# A helical minibinder on a cation:proton antiporter regulatory subunit

The surface covered by this binder was a largely hydrophobic stretch of beta strands, bordered by a short helix and loops. It belonged to a cation:proton antiporter regulatory subunit from Acidimicrobiia, and the sequence used may be a single domain of that protein.

Target sequence: MRKVTETDLPGVGARFDLRTDAGRSVGVVVHQSGRRDLVVYDERDLDRACESVELSEDEGHTLGEILGGSPVLEHLDDAIHRLEDLVISWITIGANSSLAGMTLAESALRTRTGAGVVALVSDAGSIPIPGGTERLEPGDTAVVVGVPPAVMAATRLLTRPG

Starting binder: SDELRERWKYLEIRALKVLKKASREDAVEILEKLKEIYRAFKRGDDEEARRLLDELEELLEEVEERIRRR

The predicted pose of the binder on its target:
């Protein structure tokens, strides 16, 4: 089930290796300092790196957002300008959702899915561009924007049991 | 209709673009109009949705002009 292998590197940090469905191996060494080394392994010798790229902690987080498909709200104007394939979905928050009752910050929705919540809508009123302290109340509607896979993932989290 | 839903998709994106720059008061007004339109579509009330889309477009033009003048 898991395709990720974690190897402890005493005095250095940890290495995480992933075997892709295409049969390649990639890895990340996360140093105790927070720096990362991104490693691509040889096709014929999966223990030998054919390329290694050093990333700062911030660069590692940025690459993680790119790889996870993170069209975040703060980049919405750029995405529209470039005519990216954005989807807007109006999602009723399910009473059985594991996110029900959480704040936006607690839900980690953007980090987990790449989709952004641009509004929370209820009969009592609407909150444009909600902050992290606003709650995802069952029966309210979250207006979510992102590329199709991100919006689909957010929809599953907001509507389905955990 | 397909034409009506394509207009909605266009105006939704335009509205979201405006929300980032608008005053809080204008942003709430836009969002309330979006809510009305969404609910009209959910009811299948295409005539009301079309009327509300016209209103949204007028509102967006007003808010966009205020933003340009700042």
């Amino acid at each position: 089930m898991r395709k990720v292998t974690e190897t402890d590197l005493p005095g250095v940090g940890a290495r995480f290796d992933l075997r892709t469905d295409a049969g390649r191996s990639v890895g990340v060494v996360v140093h105790q300092s927070g720096r990362r080394d991104l490693v691509v392994y040889d096709e014929r010798d999966l223990d030998r790196a054919c390329e290694s790229v050093e990333l700062s902690e911030d660069e590692g987080h940025t690459l993680g957002e790119i790889l996870g498909g993170s069209p975040v709200l703060e980049h919405l104007d750029d995405a529209i300008h470039r005519l990216e394939d954005l989807v807007i979905s109006w999602i009723t928050i399910g009473a059985n959702s594991s996110l029900a009752g959480m704040t936006l910050a607690e839900s980690a929705l953007r980090t987990r899915t790449g989709a952004g919540v641009v509004a929370l809508v209820s009969d009592a009123g609407s909150i444009p561009i909600p902050g992290g302290t606003e709650r995802l109340e069952p029966g309210d509607t979250a207006v979510v924007v992102g590329v199709p896979p991100a919006v689909m993932a957010a929809t599953r989290l907001l509507t389905r049991p955990g | 209709s397909d034409e009506l839903r394509e207009r909605w998709k266009y105006l939704e994106i335009r509205a979201l673009k405006v929300l980032k720059k608008a005053s809080r008061e204008d942003a709430v007004e836009i969002l309330e109009k979006l809510k009305e339109i969404y609910r009209a579509f959910k009811r299948g009330d295409d005539e009301e949705a079309r009327r509300l889309l016209d209103e949204l477009e007028e509102l967006l033009e007003e808010v966009e002009e205020r933003i340009r003048r700042r």

Residues on the binder's first helix faced the target's L76, I88, W90 and V118. Those on its second helix also reached W90 and lay along the target from A119 to P128. All structures and binding outcomes here were computed by a prediction model, not measured. Each trial was compared with the baseline, the best design up to that point.

## The second helix and the target's S126 to P128

Trial 1 made the change E32Q in the binder, at a glutamate that hydrogen bonded to the target's S126. Predicted binding was greatly reduced. Q32 held no lasting contact, and neighbouring binder residue L31 lost the target's I127. Glutamine is similar in size and can also hydrogen bond, so the charged carboxylate probably mattered.

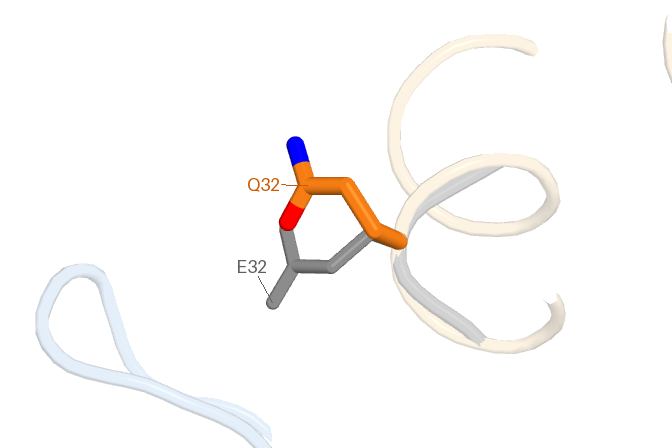
E32Q with the old binder overlaid on the new pose, the old side chain gray and the new one orange; target residues, blue in other close-ups, are too distant to be drawn. Each close-up shows one of several predicted models, with close polar atoms joined by dashes; only those that persist from model to model count as bonds in the text.

Trial 2, L31Y, replaced a leucine nestled among the target's A119, S126, I127 and P128. The variant ranked far worse, and the model could not place it with confidence. A large, rigid ring may not have fitted the space that leucine filled.

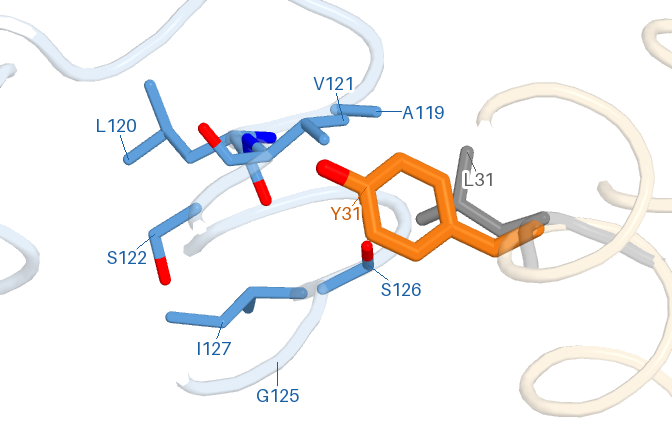
L31Y overlaid on the baseline pose, near target residues including A119, V121, S126 and I127.

In trial 3, A27S added a hydroxyl to an alanine resting against the target's P128. Predicted binding was essentially unchanged, and the baseline stayed. Serine kept the proline contact, apparently being small enough for the same space, while binder R24 picked up the target's H61.

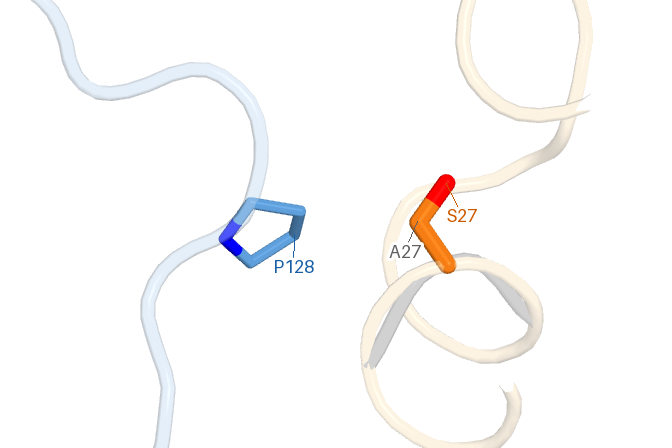
A27S beside target P128, with the old binder overlaid on the new pose.

Trial 4 combined L16F/K20Q/L31D. Binder L16 had touched the target's L76, I88 and V118, K20 had only grazed L73 and D77, and L31 had occupied its site by A119 and P128. The modelled interaction got much weaker, with no reliable placement of the binder. Burying aspartate's charge in leucine's place was a plausible cause, but the three changes could not be separated.

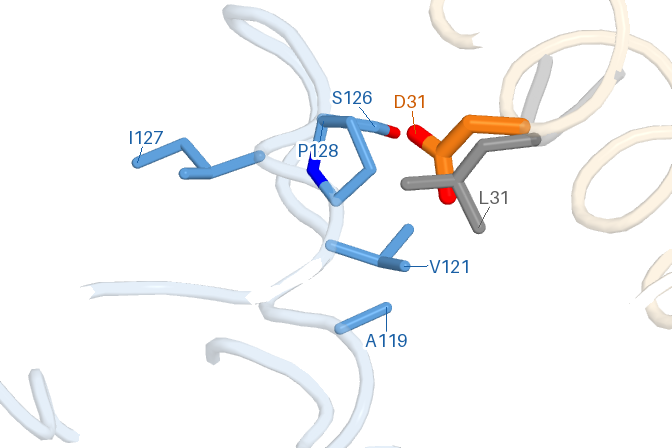
L31D overlaid on the baseline pose, among target A119, V121, S126, I127 and P128.

## The first helix and the hydrophobic face

Trial 5 tested L19M, where the leucine had no persistent contact with the target. This design was predicted to bind more tightly and became the baseline. M19 reached the target's P128, suggesting that a longer, unbranched side chain bridged a gap that leucine could not.

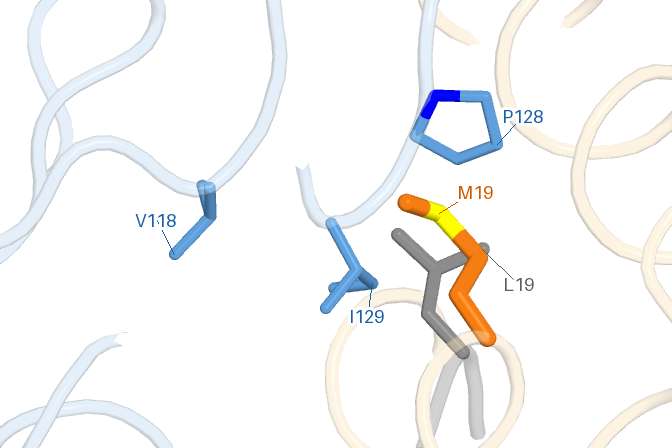
L19M near target V118, P128 and I129.

Next door, trial 6 introduced K20M at a lysine that now lay against the target's L73 and E74. Predicted binding improved, and the change was carried forward with M19. Methionine touched L73 and L76, although binder I13 lost a contact with the target's I80. An uncharged chain probably suited these two leucines better than lysine did.

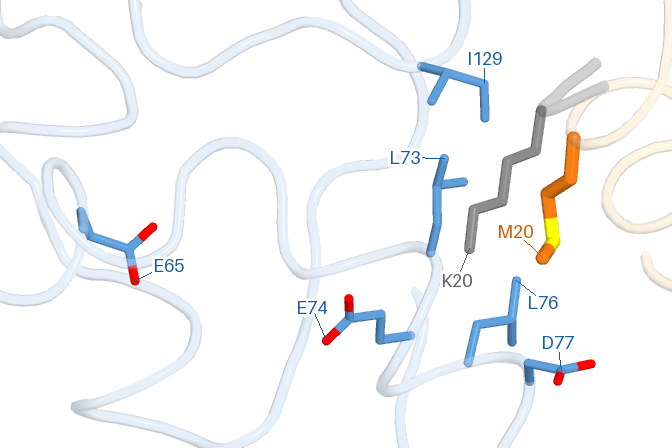
K20M with target residues including L73, E74, L76, D77 and I129.

Trial 7 made three changes, I13F/L16V/L34M. In the baseline, I13 touched the target's I88, L16 touched I88, V118 and V145, and L34 touched W90. The modelled interaction got stronger, and all three joined the baseline. F13 spread over L86, V87 and I88, V16 met L76 and V118, and M34 stayed on W90. Elsewhere, binder M19 moved from P128 to I129, and L31 added V121. The hydrophobic surfaces may have meshed better overall, but no single change could be credited.

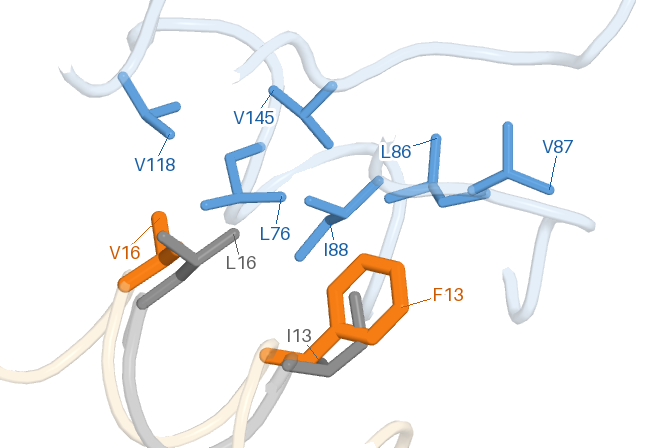
I13F and L16V against target L76, L86, V87, I88, V118 and V145.

## Around the target's I88, W90 and P128

Trial 8, Y38H, altered a tyrosine lying against the target's W90. It ranked about the same and was not kept. Histidine preserved that contact, although binder W8 lost its own with W90. A smaller aromatic ring seemed to be an adequate partner for the tryptophan.

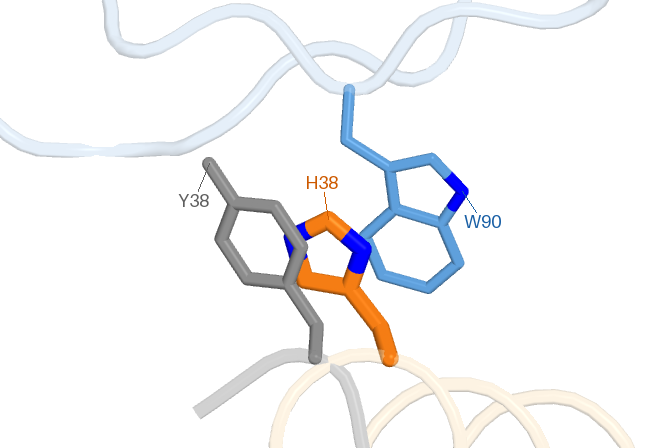
Y38H beside target W90.

Trial 9 restored isoleucine with F13I, removing the ring that covered the target's L86, V87 and I88. Predicted binding held level, so F13 remained. I13 touched L86 and I88. Binder K35 traded its hydrogen bond to the S122 backbone for contact with W90, while W8 lost W90 and L31 lost V121. The phenylalanine was therefore unlikely to explain the gain in trial 7 by itself.

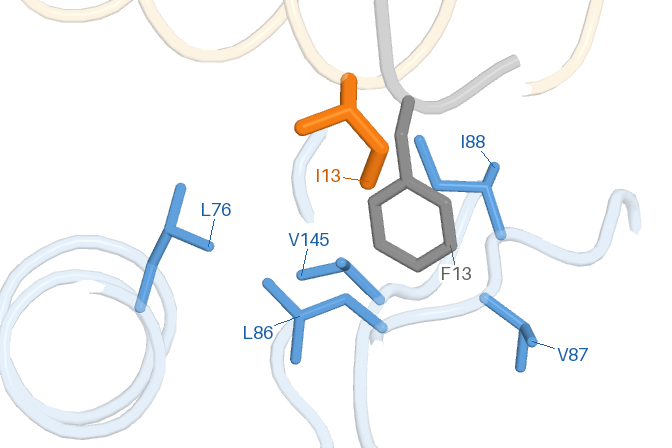
F13I near target L76, L86, V87, I88 and V145.

Trial 10 brought together E12S/A27L/L31M. Binder E12 had lain against the target's I88 and hydrogen bonded to W90, A27 had touched P128, and L31 had contacted A119, V121 and S126 through P128. Predicted binding was much weaker. S12 only brushed I88, L27 remained on P128, and M31 kept just A119 and P128. Lost packing at positions 12 and 31, or crowding at 27, could each have contributed.

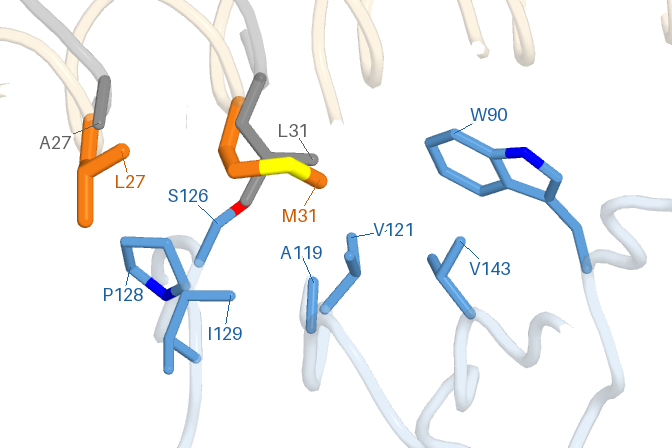
L31M and A27L with target residues including A119, V121, S126 and P128.

Trial 11 changed only that glutamate between the target's I88 and W90, with E12M. There was no appreciable change in predicted binding, and E12 was retained. Methionine touched both residues without the hydrogen bond, which suggested that nonpolar contact from a long side chain could substitute for it.

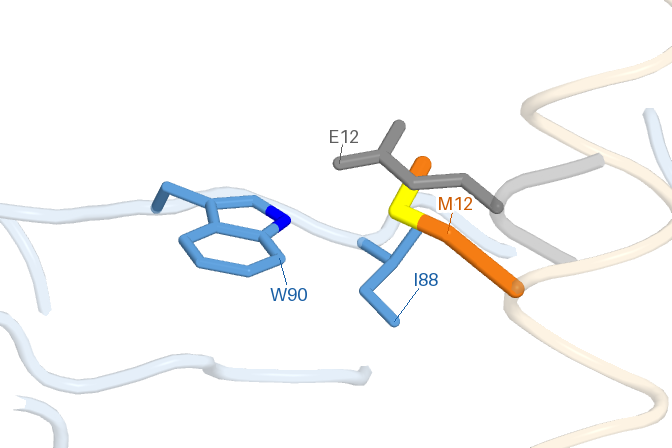
E12M beside target I88 and W90.

In trial 12, V16I enlarged a valine that contacted the target's L76 and V118. The variant ranked about level with the baseline, which stood. Isoleucine kept V118 and exchanged L76 for I88, so this site apparently had room for either branched side chain.

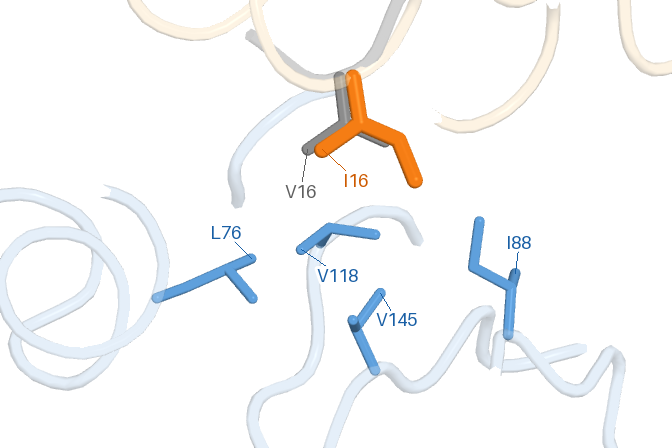
V16I among target L76, I88, V118 and V145.

Trial 13 applied E12G/F13Q/K17R. Binder E12 had engaged the target's I88 and W90, F13 had covered L86 to I88, and K17 had only skimmed L76 and D77. Predicted binding was reduced. G12 hardly reached I88, Q13 hydrogen bonded to the L86 backbone, R17 met I80, and binder K9 formed a salt bridge with the target's D85. The new polar contacts probably failed to repay the lost hydrophobic cover, though no change was isolated.

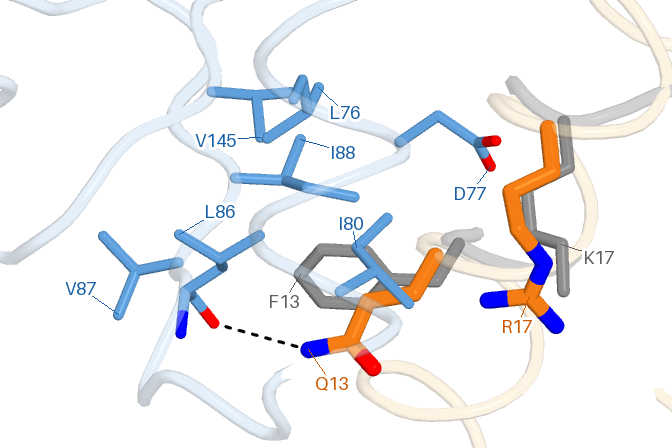
F13Q and K17R near target residues including L76, D77, I80, L86 and I88.

Trial 14 returned to the tyrosine against the target's W90 with Y38I. This variant was predicted to bind more weakly. Isoleucine still touched W90, but binder W8, V16 and M19 lost their contacts with W90, L76 and I129, respectively. Since histidine had been tolerated, a flat ring seemed to suit this position better than a branched aliphatic group.

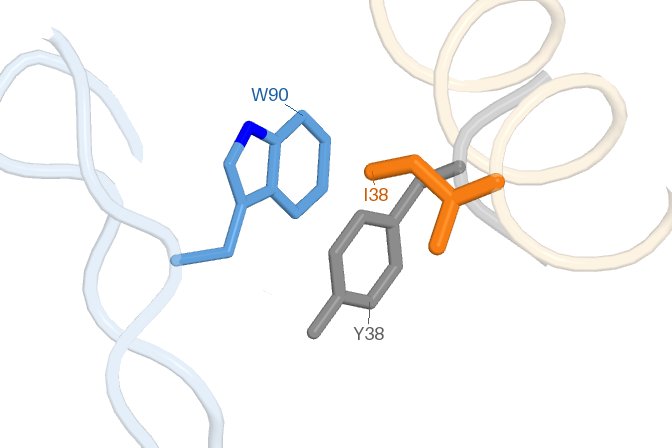
Y38I beside target W90.

Trial 15, A27F, put a ring in place of the methyl group facing the target's P128. The design ranked far worse. F27 touched P128 and I129, but the binder settled differently: F13 lost the target's V87 and I88, and V16 left L76 for I88 and V145. The added bulk probably levered the binder out of its earlier fit.

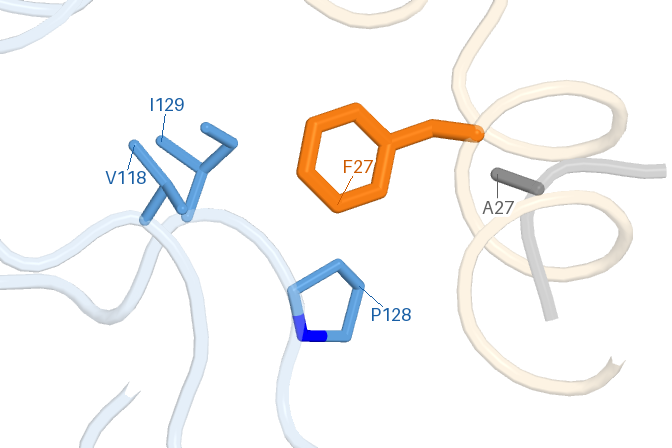
A27F near target V118, P128 and I129.

Trial 16 combined E12N/M19E/E32Q, at binder residues that had contacted the target's I88 and W90, I129, and S126, respectively. Predicted binding fell sharply, and the model found no dependable arrangement for the complex. E32Q had been very costly alone in trial 1 and might have sufficed here, leaving the effects of the other two changes unresolved.

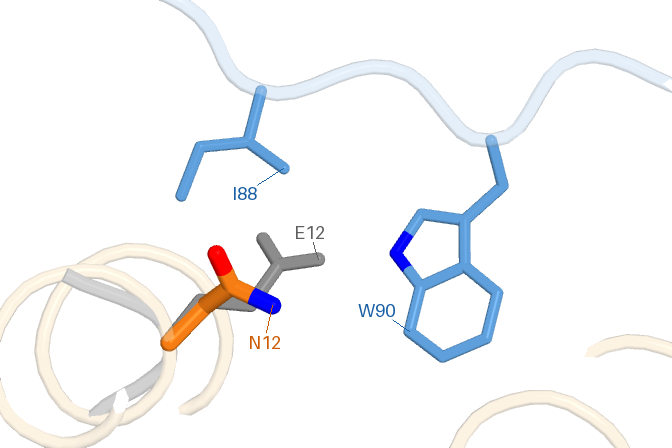
E12N overlaid on the baseline pose, beside target I88 and W90.

Trial 17 tested A27V, a smaller enlargement of the alanine against the target's P128. The modelled interaction got much weaker. Valine kept that contact, but the binder moved, with V16 losing the target's L76 and V118, and M19 losing I129. Taken with the serine and phenylalanine results, this suggested that even a branched side chain of modest size was too much here.

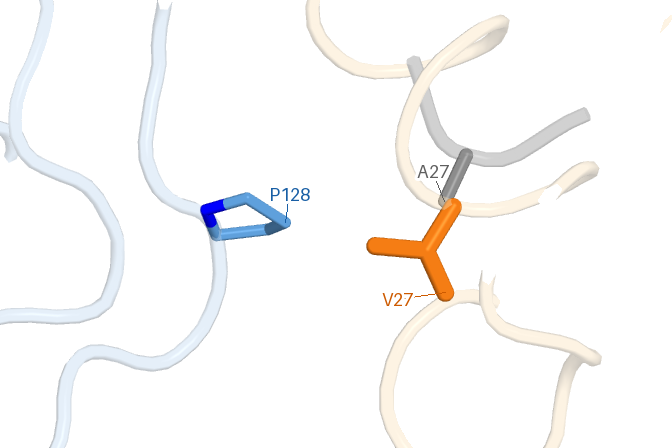
A27V beside target P128.

## The whole interface

The best design was the one from trial 7, carrying I13F/L16V/L19M/K20M/L34M. It ranked far better than the starting binder, and its interface was predicted with confidence.

Final binder: SDELRERWKYLEFRAVKVMMKASREDAVEILEKMKEIYRAFKRGDDEEARRLLDELEELLEEVEERIRRR

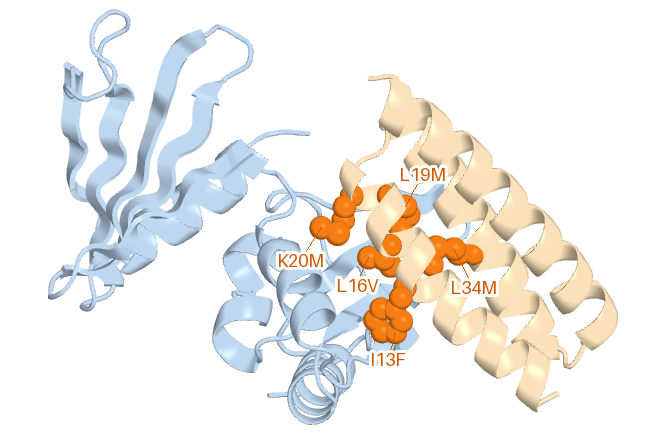
The final complex, with the target pale blue, the binder pale orange and the side chains that differ from the start as orange spheres.

On the binder's first helix, the predictions favored hydrophobic cover. Methionines at 19 and 20, facing the target's I129, L73 and L76, each improved predicted binding as a single change. Phenylalanine or isoleucine served at 13, against L86 and I88, as did valine or isoleucine at 16, against V118. Position 12 accepted glutamate or methionine, both long enough to span I88 and W90. Shorter residues there appeared only in combinations, all of which ranked worse.

On the second helix, the predictions favored a close fit: alanine or serine at 27 against the target's P128, leucine at 31 between A119 and P128, and glutamate at 32 for S126. An aromatic ring was preferred at 38, joining binder W8 and M34 around the target's W90. Binder R24 and K35 hydrogen bonded to the target's backbone and R39 paired with D123, but these three were never varied.

The clearest things to avoid, according to the predictions, were bulk or branching at binder position 27, tyrosine at 31, the neutral amide at 32 and isoleucine at 38.